Minibinder design against a LysR family substrate-binding domain

The target was a LysR family substrate-binding domain-containing protein from Actinomycetes.

Target sequence: MVRAVRRRLPGLDLATEETTIAPLVEGLRKGRYDVAFTRPPLVEGLENRTLVSEPVCAVLPEGHPLAQRAELTLGELAGEHWVLTPRSSWEPWHRAFDESFRAAGFTPDVVRRDASVQSLLGLVAAGVGVTRLARSASNLRRTGVVFVPLTGESVPTEMVWLSGNDSPALHRLLDVVTEMAAATDFTRSG

Starting binder: MEEEEEEEEEEMAEKMAEKLKKERKERGEEDDEEYDFFSEILAFAIMYLLFNEDGGSVMVKLRNN

Backbone model:
Amino acid sequence: MVRAVRRRLPGLDLATEETTIAPLVEGLRKGRYDVAFTRPPLVEGLENRTLVSEPVCAVLPEGHPLAQRAELTLGELAGEHWVLTPRSSWEPWHRAFDESFRAAGFTPDVVRRDASVQSLLGLVAAGVGVTRLARSASNLRRTGVVFVPLTGESVPTEMVWLSGNDSPALHRLLDVVTEMAAATDFTRSG
Amino acid sequence: MEEEEEEEEEEMAEKMAEKLKKERKERGEEDDEEYDFFSEILAFAIMYLLFNEDGGSVMVKLRNN
Repeated sequence: MVRAVRRRLPGLDLATEETTIAPLVEGLRKGRYDVAFTRPPLVEGLENRTLVSEPVCAVLPEGHPLAQRAELTLGELAGEHWVLTPRSSWEPWHRAFDESFRAAGFTPDVVRRDASVQSLLGLVAAGVGVTRLARSASNLRRTGVVFVPLTGESVPTEMVWLSGNDSPALHRLLDVVTEMAAATDFTRSG
Repeated sequence: MEEEEEEEEEEMAEKMAEKLKKERKERGEEDDEEYDFFSEILAFAIMYLLFNEDGGSVMVKLRNN
């Protein structure tokens, strides 16, 4: 389901959409929006700027044998039950997601899918399975789970806009937000 | 997506925006309405993507008065 949120601020309008990558590209091309904050993979015709790159973590039930590890490889979890978000309808996204498991040498045994990160964390806490999420999901402070970094796995958050868009307001936003992101660690609370 | 989760997203985004403003003050930088505004945009984007990790995006339309 696509959810749109609109918020009016002085001199600018903010709208958010829960949407797939294809409507994002269409919205930028049609001028409905000027910039998007999103995660790769992306398509041709867009400029991008990485704001932050954060570790991807395995999320394990508290008490799991591997919960005390400083880091894990994805392959060490091959034998687990997995709870994951729904598969993306945007082919480059779901291909990249599947490739991470294939590269680790296994197809996950997915026992549940849920679009809500809070629900996934609850399933992990209940011992239904494990999952993988960006480290910033630990800011939700769900009890009963442990986040363990996955070796060599990270996810960028990016700003994207159409190639050739030279709007001064857009580029001022890009520069200011880039500077803010460089000064702050979003992967840690407090 | 449940309504309680949407309220939690917004609350966390507000706390993140406050964090950005506080850290700016700790660096000795001046108050700046434009900076505060952009920090709200960034905070909403980060928190939204946290809650919508698979396929979500935050779209921004810039308008002048």

All structures and binding outcomes here were computed, and none was measured in an experiment.

The first candidate carried F51→R in the binder's second helix, where the phenylalanine lay against target L140. Predicted binding was worse than for the starting design, which remained the baseline. The variant could not be placed reliably, so its contacts were unknown, but a charge probably suited this leucine less than a nonpolar ring did.

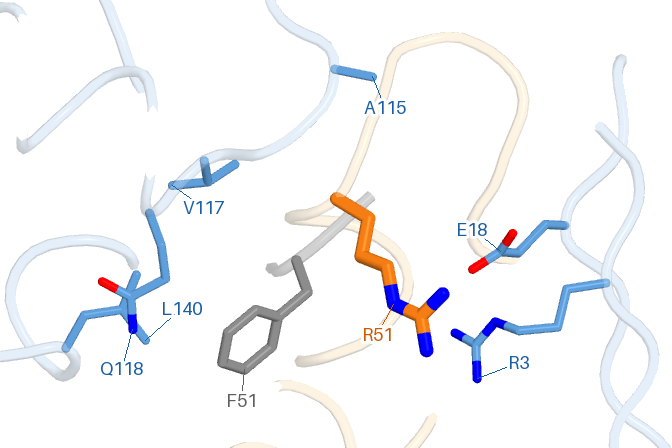
F51→R laid onto the earlier design's pose near target V117, Q118 and L140, with the old side chain gray, the new one orange and target residues blue. Only one of the repeated predictions is pictured each time, with dashes for its possible hydrogen bonds; a bond that most other predictions lack is treated as absent in the text.

F37→I replaced a binder phenylalanine in the second helix that touched target L9 and L12. Modelled binding was enhanced, and this candidate became the baseline. The isoleucine met target L9 and P10, while binder L42 gained target A181. A compact, branched side chain may have fitted this nonpolar patch more easily than a ring.

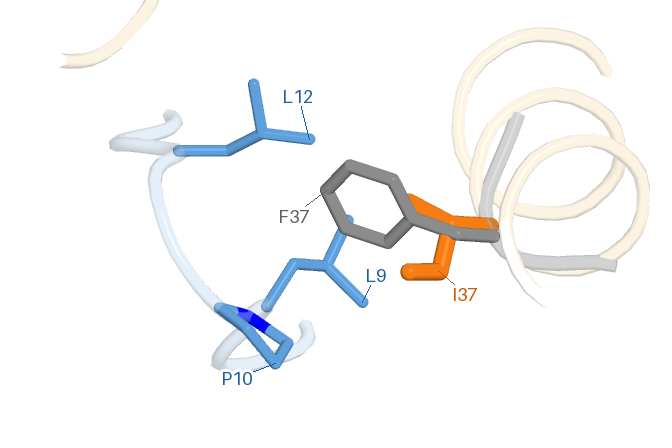
Binder F37→I beside target L9, P10 and L12.

E3→W + S57→F changed a first-helix glutamate with no lasting target contact and a strand serine that hydrogen-bonded to target T38 and the backbone of target E17. The prediction was a large impairment. Binder W3 found no steady partner, while F57 pressed against target T16, E18 and F37 and the binder moved on the target. Crowding at position 57 was a plausible cause, although neither replacement was tried alone.

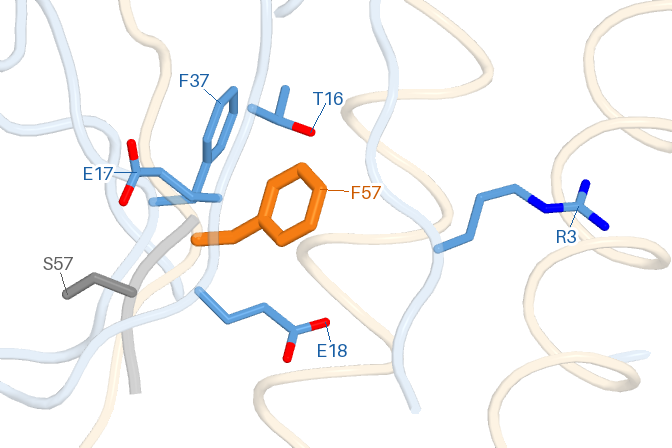
S57→F near target T16, E17, E18 and F37, with the old binder laid onto the new pose.

E8→I removed a first-helix glutamate that hydrogen-bonded to target Q118 and touched target L140. Relative to the baseline, expected binding was essentially unchanged, and the replacement was not kept. The isoleucine rested against Q118, and binder E53 lost its salt bridge to target R39. Neither polar interaction appeared to be essential.

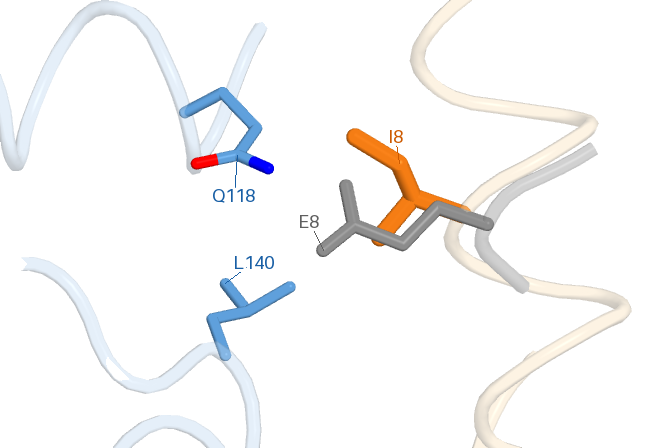
E8→I beside target Q118 and L140.

Y48→W enlarged a second-helix ring that lay on target T16 and hydrogen-bonded to the backbone of target E17. The candidate was computed to be about equivalent to the baseline and was set aside. The tryptophan kept the T16 contact and reached target V2, suggesting that a broad aromatic face mattered more than the tyrosine hydroxyl.

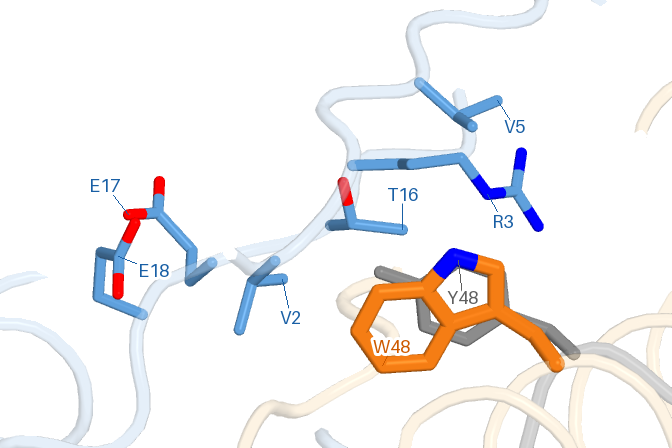
Y48→W near target V2, T16 and E17.

F51→E + M59→H altered the binder's contact with target L140 and a strand methionine that touched target L24, Y33 and A36. Predicted binding was greatly diminished. Binder E51 only grazed the target, whereas H59 kept its backbone pairing with target A15 and added a hydrogen bond to target E17. Making two nonpolar contacts polar was probably costly, but their shares could not be separated.

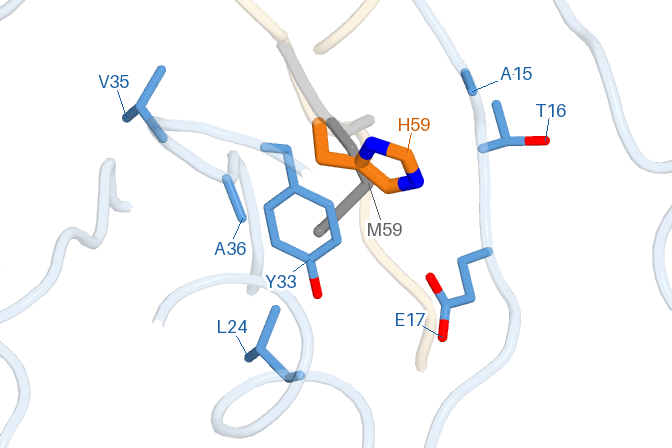
M59→H among target A15, E17, L24, Y33 and A36.

Y35→W + V60→W replaced a second-helix tyrosine lying on target V176 and M180 and a strand valine that touched target V35 and F37 and paired with the target backbone at D34 and V35. The models pointed to an impairment. Binder W35 kept the same partners, but W60 moved to target A15, T16, E17 and Y33 and lost the original pairing. The valine's site was probably too tight for tryptophan, though the pair left this unproven.

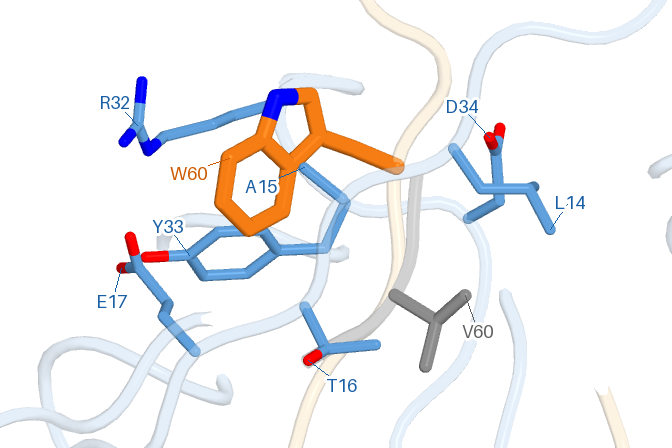
V60→W near target A15, T16, E17, Y33 and D34.

I41→V shortened a second-helix residue that touched target L9, L12, L14 and F37. Predicted binding improved, and the replacement joined F37→I in the baseline. The valine kept all those partners except L9, while binder F38, S39 and F44 gained contacts with target R172, M180 and R6, respectively. Removing one carbon may have let the helix settle more closely.

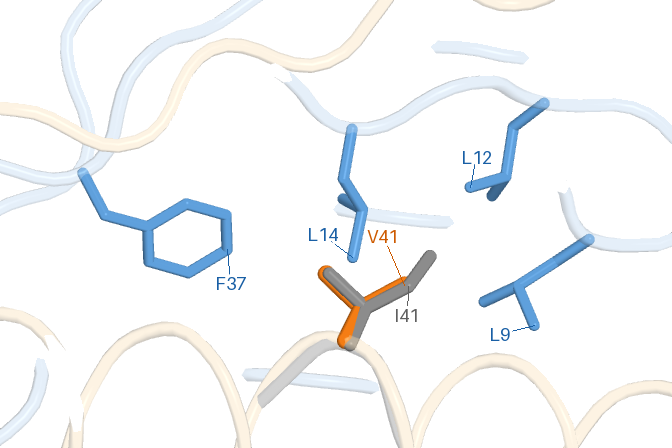
I41→V beside target L9, L12, L14 and F37.

S57→A + L62→I changed both ends of the binder's strand. The serine hydrogen-bonded to target T38, and the leucine sat among target L12, D34, A169 and L170. The pair was computed to bind better than the baseline and was carried forward. Binder A57 gave up the T38 bond, kept its backbone pairing with target E17 and touched target W90, while binder I62 added target L173. Either or both could have helped through a closer nonpolar fit.

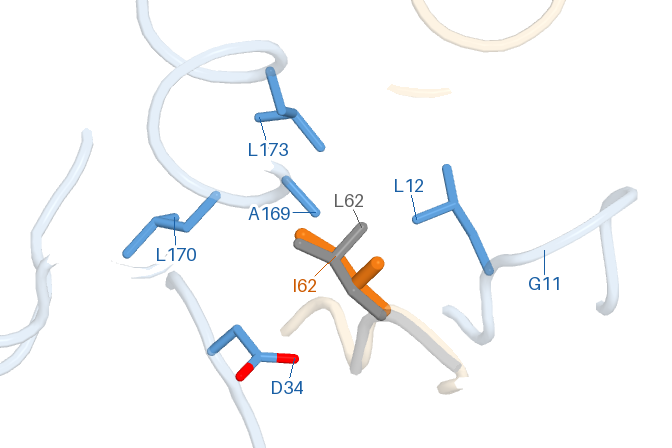
L62→I among target L12, D34, A169, L170 and L173.

L50→M replaced a second-helix leucine nestled against target S136, A137 and L140. Modelled binding was diminished. The methionine touched the same residues, so the contacts gave no clear explanation, although a more flexible side chain generally costs more to hold in place.

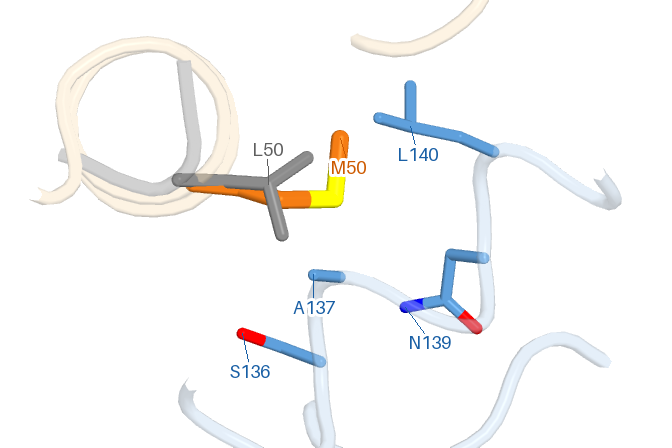
L50→M beside target S136, A137 and L140.

M59→A trimmed the strand methionine, which in this baseline touched target T16, E17 and Y33. The expected effect on binding was an impairment. Of those side-chain contacts the alanine kept only Y33, and its backbone pairing moved from target A15 to E17. A long, nonpolar side chain probably helped to seat the strand, which was also consistent with the earlier histidine candidate.

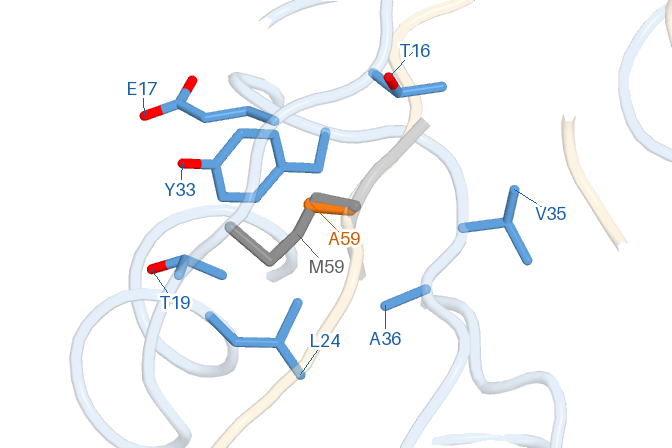
M59→A near target T16, E17 and Y33.

M47→R changed a second-helix methionine that only brushed target N139. Relative to the baseline, predicted binding deteriorated sharply. The arginine formed a salt bridge with target E18 but also came close to the positive charge of target R3, and the first helix's contacts rearranged. Repulsion, or the cost of partly burying a charge, may have outweighed the new bridge.

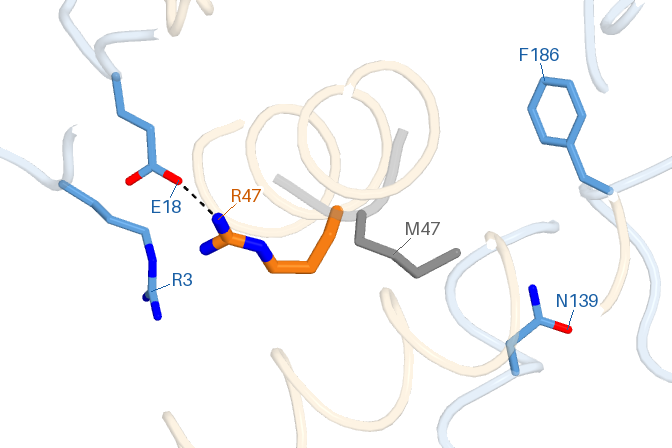
M47→R near target R3, E18 and N139.

F44→Y + M47→H changed that same methionine along with a nearby phenylalanine that touched target R6, L14 and T16. Computed binding was far worse than the baseline's. Binder Y44 left R6 and L14 for target R3, A4 and V5 and hydrogen-bonded to target E18, while binder H47 had no lasting partner. Both positions may have preferred nonpolar side chains, but neither effect was isolated.

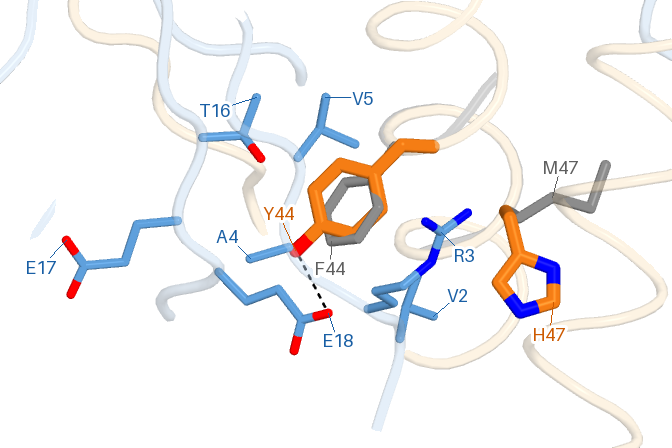
F44→Y + M47→H near target R3, A4, V5, T16 and E18.

S39→D put a charge in place of a second-helix serine that touched target M180. Predicted binding was roughly preserved, and the baseline kept its serine. The aspartate made only glancing contact with M180, which suggested that this position contributed little.

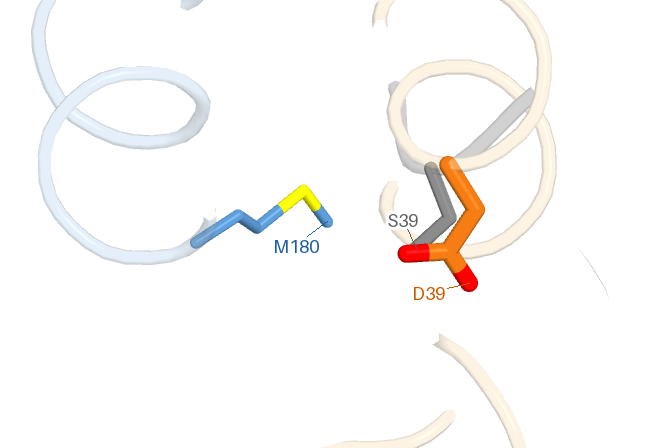
S39→D beside target M180.

Y48→S removed the binder ring that rested on target T16. The models indicated a large impairment. The serine hydrogen-bonded to target E18, but the binder changed position, and its I37 and F38 lost target P10 and R172, respectively. Since tryptophan had been tolerated here, the likely need was for a bulky ring over T16.

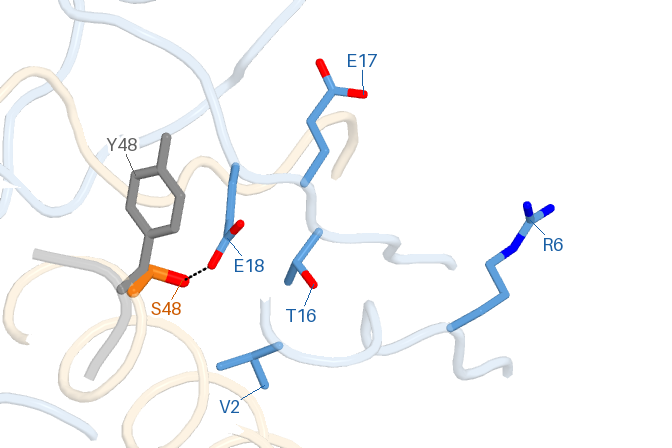
Y48→S near target T16, E17 and E18.

The best design combined F37→I + I41→V + S57→A + L62→I. It was predicted to bind far better than the starting design, with a confidently modelled interface.

Final binder: MEEEEEEEEEEMAEKMAEKLKKERKERGEEDDEEYDIFSEVLAFAIMYLLFNEDGGAVMVKIRNN

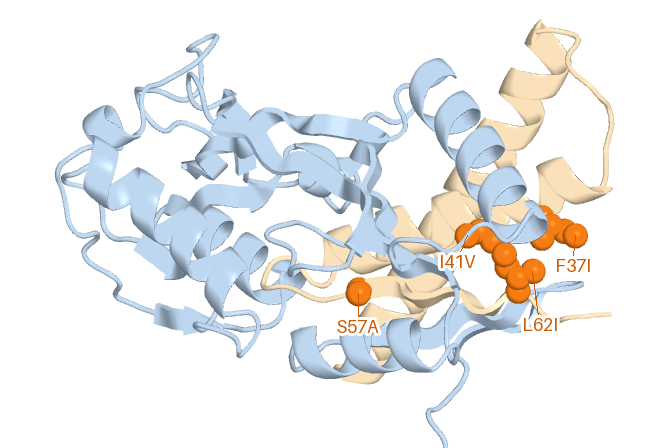
The final complex, with the target pale blue, the binder pale orange and the side chains that differ from the start as orange spheres.

Overall, the predictions favored a nonpolar helix face alongside a strand paired with the target's backbone. On the helix, modest branched residues suited binder position 37, against target L9, P10 and L12, and position 41, against target L14 and F37. Binder position 48 favored an aromatic ring over target T16, and position 50 favored leucine over methionine. Binder F44, M47 and F51 were best left nonpolar, though F44 was changed only in a pair. Binder F38 and L42 covered target residues including L173, V177 and M180 but were never varied.

On the binder's strand, the favored arrangement was a small residue at 57, methionine at 59, valine at 60 and a branched nonpolar residue at 62, with only position 59 tested alone. Positions 8 and 39 tolerated their replacements without predicted gain. The predictions argued against charges at 47 or 51, small side chains at 48 or 59 and, less certainly, large rings at 57 or 60. New polar bonds to target E17 or E18 did not rescue candidates that had given up nonpolar side chains.